The starting design is a nanobody against a DUF192 domain-containing protein from Gemmatimonadota.

Target sequence, possibly one domain of the protein: MKLVTVTNRARGAQLGHRVEVADGFWTRLRGLLGRKGLDTGGGLLLTPCRGVHMMGMRFALDVLLLDGGRRVVGMYRDLAPGKRTRLHGEARHALELPAGTIERTGTREGDELTW

Starting nanobody: EVQLQASGGGLVQAGGSLRLSCAASGRTLNIIAMAWFRQAPGKEREFVTAINWVWDITSYTDSVKGRFTISRDNAKNTVYLEMNSLKPEDTAVYYCATVRGGRYDEYTRESDFEYWGQGTQVTVSS

Folding the sequences together gives this model.
Amino acid sequence: MKLVTVTNRARGAQLGHRVEVADGFWTRLRGLLGRKGLDTGGGLLLTPCRGVHMMGMRFALDVLLLDGGRRVVGMYRDLAPGKRTRLHGEARHALELPAGTIERTGTREGDELTW
Amino acid sequence: EVQLQASGGGLVQAGGSLRLSCAASGRTLNIIAMAWFRQAPGKEREFVTAINWVWDITSYTDSVKGRFTISRDNAKNTVYLEMNSLKPEDTAVYYCATVRGGRYDEYTRESDFEYWGQGTQVTVSS
């Protein structure tokens, strides 16, 4: 399983340093399903992806939708179990992070991320 | 566990129509998408179409666009495949597939699906 560090270049802030990349068959299937939480510094990068849902999840997440240039085009703070994002037509990636990460890092729409 | 029952196959003349159905039973909570794949003799199983009802989107392989329509029953975990303008190359065993708790908007690869039906034969005579 691939791990990356995701940084918000616009804010000079690290979003996570043990972010799992879900671009394989079974990691795309499961995501964070079955877990009871996500540790600080962890996360899941879903690619390709234009939207995510929280059906069957046990905890809330912060979710960022990113375009092909890795710029934030959608933000969802504290997305609760059973909820979903809209589909963001220009998105290419979704980044799932511990709830509170967006606020802690000051991340905003248009920010460019790196990994 | 989830069980899938595919039905509605048969023999039909080229240019004809068939309607397949796939019903899910068992632990169906959090099923969010269903797909049809097909396997012709001597070939690998290939994606045909899928529907994701979290966002009400459908996907089709190019060779069936405009001829096939996937839909679902609003009250049940059942999907239908209306197949029109059938061609001999549509001859295959058609399998339905689903996933519980999937996270993506599109599910088009065989490995994206967890549960599989037994399949139903579609034969299109020339």
């Amino acid at each position: 399983m691939k791990l990356v560090t995701v940084t918000n270049r616009a804010r000079g802030a690290q979003l996570g340093h043990r972010v799992e990349v879900a671009d394989g068959f079974w990691t795309r299937l499961r995501g964070l399903l079955g877990r009871k939480g996500l540790d600080t510094g962890g996360g899941l990068l879903l690619t390709p992806c234009r939207g995510v849902h929280m059906m069957g999840m046990r905890f809330a997440l912060d979710v960022l939708l990113l375009d092909g240039g890795r710029r934030v085009v959608g933000m969802y703070r504290d997305l609760a179990p059973g909820k979903r994002t809209r589909l963001h037509g220009e998105a290419r990636h979704a980044l799932e992070l511990p709830a509170g990460t967006i606020e802690r890092t000051g991340t905003r729409e248009g920010d460019e991320l790196t990994w | 566990e989830v069980q899938l029952q595919a039905s509605g196959g048969g023999l039909v003349q080229a240019g004809g129509s068939l309607r397949l159905s796939c019903a899910a039973s068992g632990r169906t909570l959090n099923i969010i998408a269903m797909a049809w794949f097909r396997q012709a003799p001597g070939k690998e199983r290939e994606f045909v179409t899928a529907i994701n009802w979290v966002w009400d989107i459908t996907s089709y392989t190019d060779s069936v666009k405009g001829r096939f329509t996937i839909s679902r029953d609003n009250a049940k975990n059942t999907v239908y495949l209306e197949m029109n303008s059938l061609k001999p190359e549509d001859t295959a065993v058609y399998y339905c597939a689903t996933v519980r708790g999937g996270r993506y908007d599109e599910y088009t690869r065989e490995s994206d699906f967890e549960y599989w039906g037994q399949g139903t034969q579609v034969t299109v005579s020339s």

Nothing here is measured: the structures are predicted, and each effect reflects a computed rating of the interface. Numbering is sequential along each chain rather than by an antibody scheme.

In the binder's CDR2, V54, W55 and I57 cover a patch around target H53 and L87. In CDR3, Y104 rests against target R28 and L46, while R103, D105 and D112 form salt bridges with target E96, R50 and R28, respectively. Each variant is built on the current lead and compared with it, beginning with this design.

## I57R and D105E

Binder I57 touches target L87, as does D105, which also engages the backbone and charge of target R50. The modelled interaction gets weaker, and the start remains the current lead. The variant cannot be placed reliably, so any explanation is tentative: arginine may suit the leucine poorly, or the longer glutamate may misplace the charge.

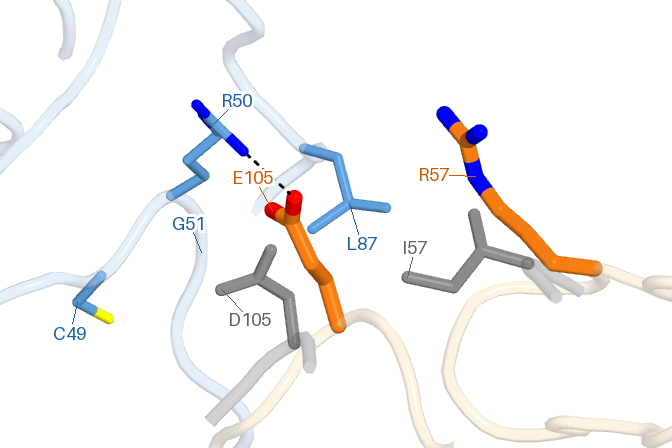
D105E and I57R near target R50 and L87, with old side chains gray, new ones orange and target residues blue. Here and below, any dashes link polar atoms that lie close in one sampled model; only those that persist from model to model count as bonds in the text.

## I32T and R103M

I32, in CDR1, grazes target H53, while R103 hydrogen-bonds to that residue's backbone and pairs with target E96. Together the replacements weaken the modelled interaction and are dropped. The new contacts are uncertain, but methionine cannot reproduce arginine's polar bonds, which may be the cost.

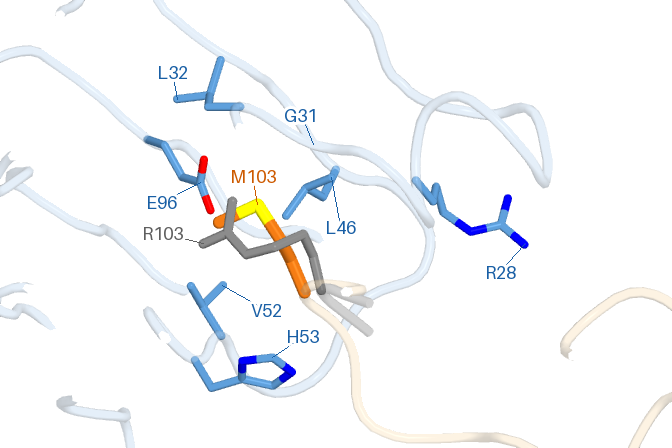
R103M among target L32, H53 and E96.

## V54D, W55F and Y104Q

V54 contacts target H53 and R84, and W55 covers target G51, V52, H53 and L87 while bonding to the T85 backbone. Y104 meets target A22, R28 and L46. The result is a weaker modelled interaction, leaving the current lead unchanged. No dependable arrangement emerges, though lost nonpolar surface is a plausible cause.

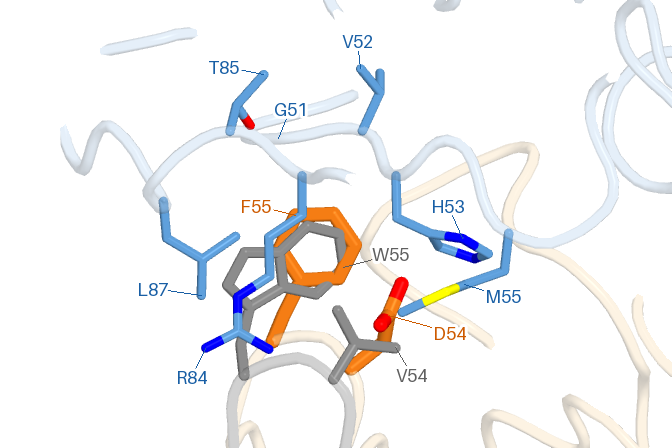
W55F and V54D, overlaid on the earlier pose, near target H53, R84 and T85.

## R103W and E106D

R103 links target H53 and E96, whereas E106, also in CDR3, only skims target R28 and R50. The modelled interaction weakens, so neither replacement is kept. With the placement unresolved, one can only suspect that a bulky indole fits poorly beside the target's glutamate.

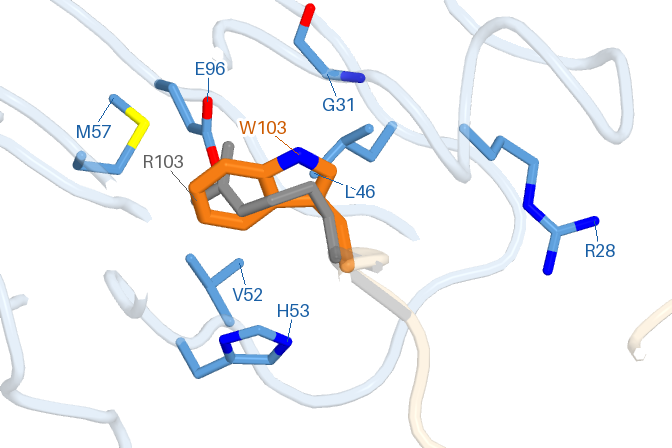
R103W near target L46, H53 and E96.

## R103G and D112G

These replacements remove the CDR3 side chains that pair with target E96 and R28. The variant has a weaker modelled interaction than the start and is set aside. Its contacts are unclear; the missing salt bridges or a floppier loop could be responsible.

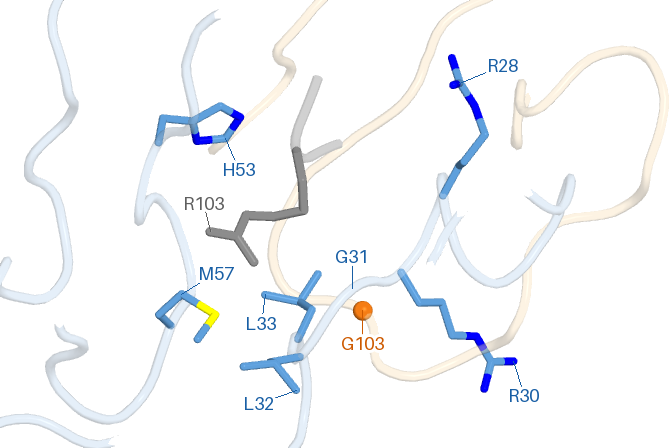
R103G, superimposed on the earlier pose, beside target G31, L32 and H53.

## R103Q, Y104G and E106I

R103 bonds to target H53 and E96, Y104 lies against target R28 and L46, and E106 makes only marginal contact. The modelled interaction gets stronger, and this variant becomes the current lead.

Q103 sits against target G31 and hydrogen-bonds to target E96 and the L32 and H53 backbones. G104 lightly brushes the surface, I106 meets target P48, and binder G102 gains a backbone bond with target L29. Glutamine both donates and accepts hydrogen bonds, which suits exposed backbone, and removing the tyrosine may let the loop settle. No single replacement can be given the credit.

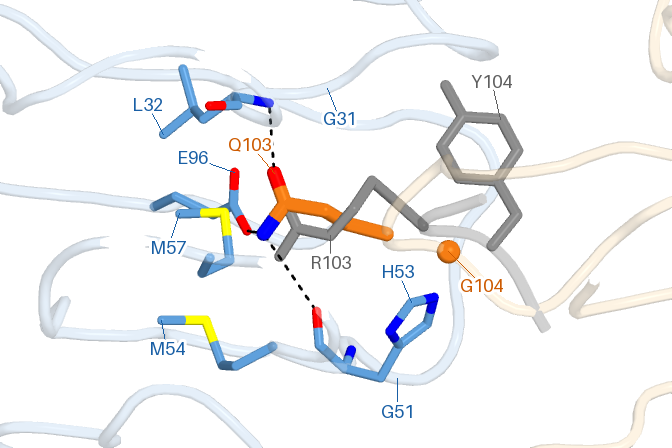
R103Q and Y104G with target G31, L32, H53 and E96.

## I57T and G101H

I57 leans on target L87, and G101 in CDR3 just reaches target L29 and L33. This pair strengthens the modelled interaction, and both are carried forward. H101 now rests on target L33, while T57 keeps only a faint touch on target L87. The added histidine surface may explain the gain, though it is not tested alone.

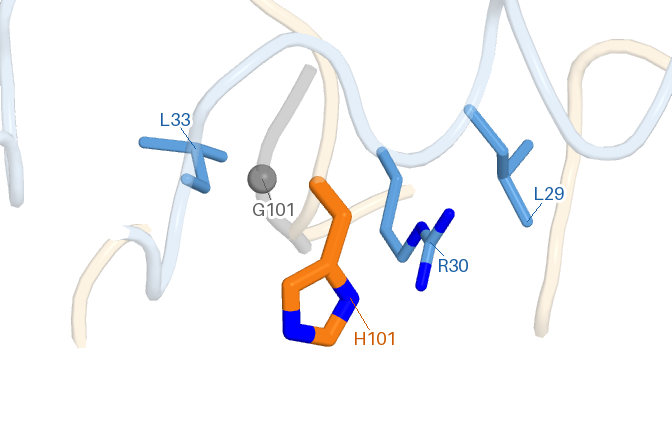
G101H beside target L29, R30 and L33.

## W55F, T57R and D112K

W55 spans the patch around target H53 and bonds to target T85, T57 grazes target L87, and D112 pairs with target R28. The modelled interaction becomes much weaker, and the current lead stands. There is no trustworthy placement to inspect. Phenylalanine lacks the indole's hydrogen-bond donor and lysine could repel the target arginine, so either may contribute.

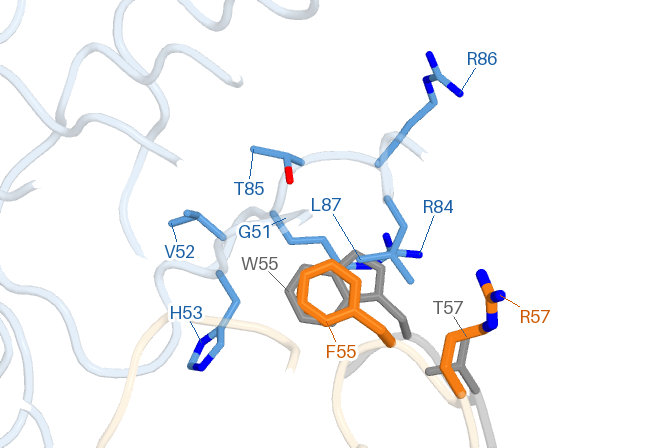
W55F and T57R near target H53, T85 and L87.

## Y107F, S111R and D112S

In CDR3, Y107 lightly touches target H53, S111 lies against target F25, and D112 bridges to target R28. A weaker modelled interaction follows, and the variant is not retained.

R111 still meets target F25, but S112 only grazes that ring and F107 has no consistent partner. Elsewhere, Q103 gains close contact with target H53 but loses hydrogen bonds to it and to target E96, and D105 loses its bond to the target R50 backbone. This suggests a shift in the loop on top of the lost salt bridge.

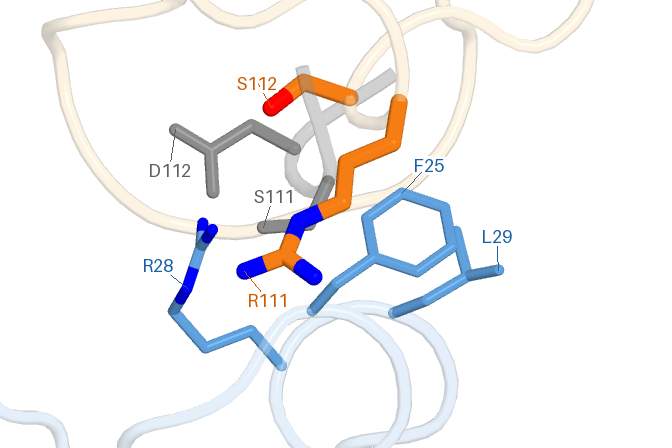
D112S and S111R alongside target F25, R28 and L29.

## G102A and D105T

The G102 backbone bonds to target L29 and H53, while D105 engages target R50, G51 and L87. The modelled interaction weakens sharply, so both replacements are discarded. The geometry is uncertain, but even a methyl group might crowd position 102, and threonine gives up the charge facing target R50.

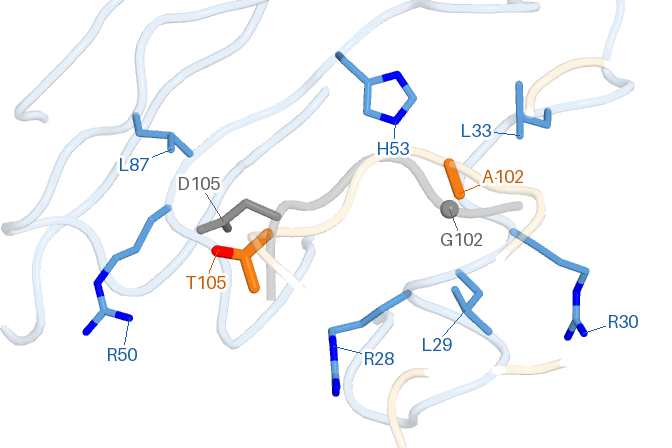
G102A and D105T with target L29, R50, H53 and L87.

## G102I and Q103W

G102 holds target L29 and H53 through its backbone, and Q103 hydrogen-bonds to target L32, H53 and E96. Compared with the current lead, which stays, the modelled interaction is far weaker. No clear docking emerges; large hydrophobic side chains probably obstruct this close, polar fit.

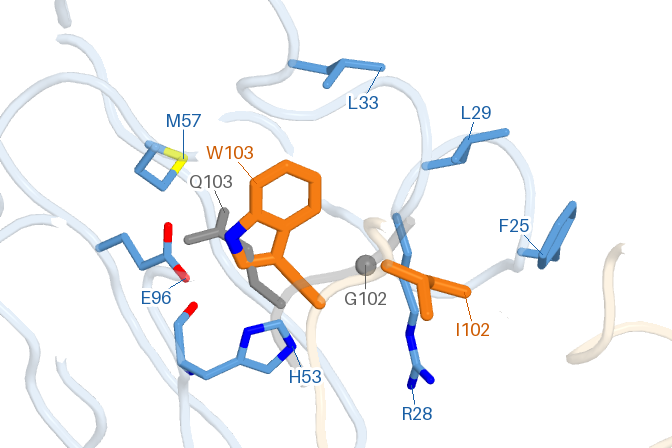
Q103W and G102I near target L29, H53 and E96.

## Q103S and D105Q

Q103 reaches target E96 and nearby backbone, and D105 pairs with target R50. Here the modelled interaction gets much weaker, and neither change is adopted. Although the new contacts cannot be trusted, polarity alone seems insufficient: serine may be too short, and glutamine lacks aspartate's charge.

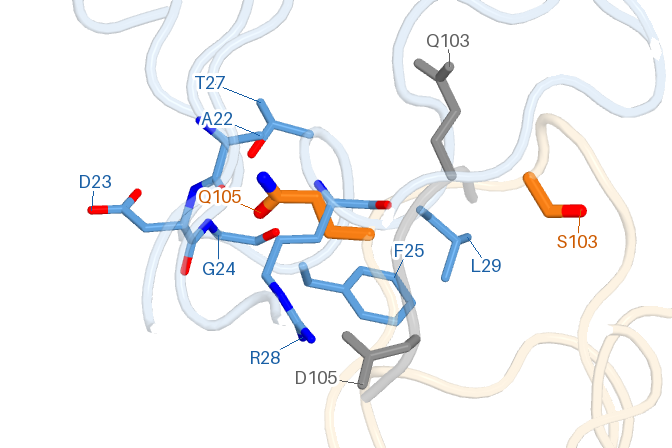
Q103S and D105Q, laid onto the earlier pose, with target D23, F25 and R28.

## V54E, W55L and D112Y

V54 and W55 both lie against target H53, and D112 offsets the charge of target R28. The replacements greatly weaken the modelled interaction and are left behind. The binder's position is ill-defined, and the added charge, lost indole and lost salt bridge are all possible causes.

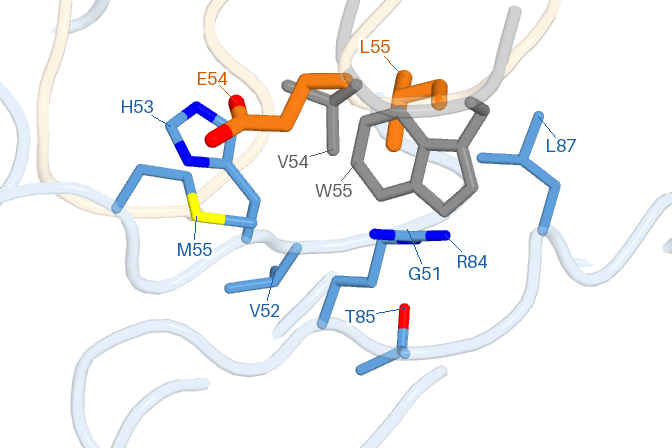
W55L and V54E, overlaid on the earlier pose, beside target H53, R84 and L87.

## R100V and E114D

On the flanks of CDR3, R100 has no stable target partner and E114 rests against target L29. The modelled interaction grows stronger, making this the current lead.

D114 forms a salt bridge with target R30, and V100 brushes target L33. Binder R109 no longer sits near the like charge of target R28, although H101 loses its contact with target L33 and I106 its backbone bond to target R28. Better charge matching plausibly outweighs those losses, but the two replacements cannot be separated.

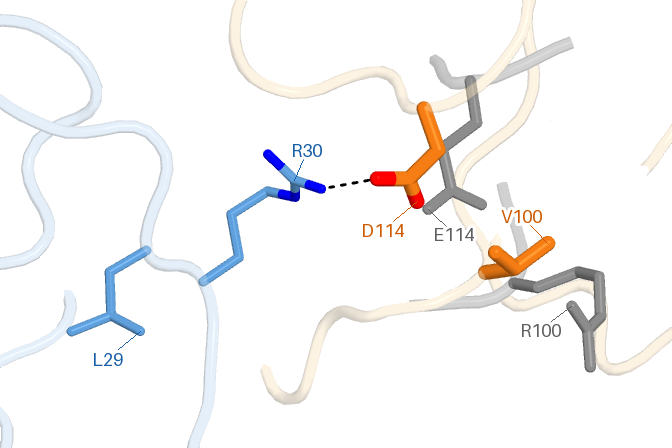
E114D and R100V near target L29 and R30.

## W55F and D105P

W55 and D105 both touch target L87, and they hydrogen-bond to the backbones of target T85 and R50, respectively. The modelled interaction ends up far weaker, so the current lead is kept. The variant has no reliable placement. Neither new side chain can make those bonds, and proline may also distort CDR3.

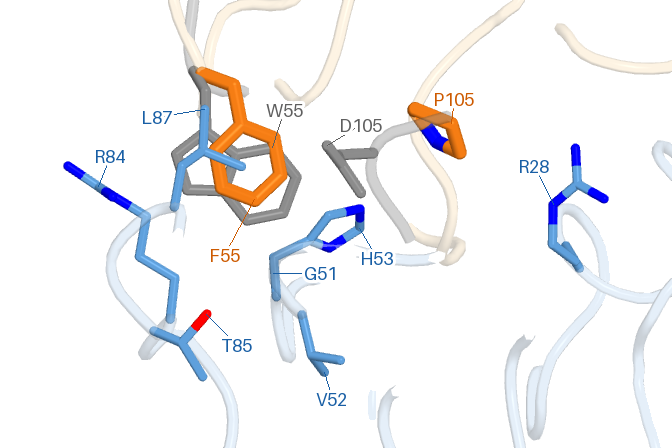
W55F and D105P among target G51, H53, T85 and L87.

## The resulting design

The best design carries I57T, R100V, G101H, R103Q, Y104G, E106I and E114D. Its modelled interaction is far stronger than the start's, and its interface is predicted with moderate confidence.

Final sequence: EVQLQASGGGLVQAGGSLRLSCAASGRTLNIIAMAWFRQAPGKEREFVTAINWVWDTTSYTDSVKGRFTISRDNAKNTVYLEMNSLKPEDTAVYYCATVVHGQGDIYTRESDFDYWGQGTQVTVSS

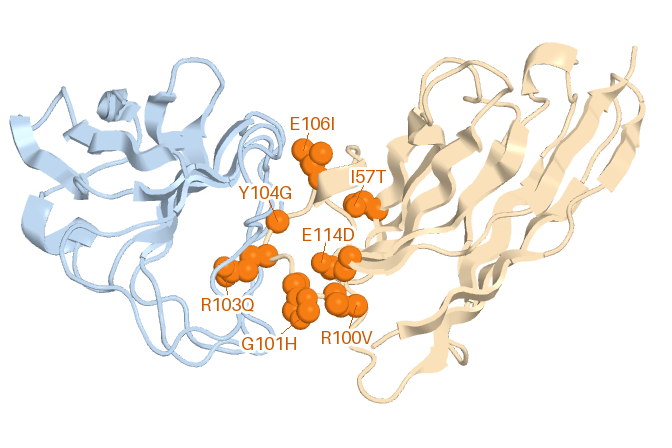
The final complex, with the target pale blue, the binder pale orange and side chains that differ from the start as orange spheres.

## What the predictions favor

The predictions favor a CDR3 that lies close to the target backbone around R30 to L32 and H53. That means glycine at binder positions 102 and 104, glutamine at 103 bonding to target backbone and E96, aspartate at 105 beside target R50, and a nonpolar residue at 106 against target P48. Target R30 is a further hub, meeting binder Y107, the backbones of S111 and D112, and the charge of D114. In CDR2, the preference is for valine at 54 and tryptophan at 55, whose ring covers the patch around target H53 while bonding to target T85.

The changes to avoid are those seen in variants with weaker modelled interactions: a smaller residue at 55, arginine at 57, added bulk at 102, hydrophobic or very short side chains at 103, and loss of aspartate at 105 or 112. Every variant combines replacements, so these preferences for individual positions remain inferences.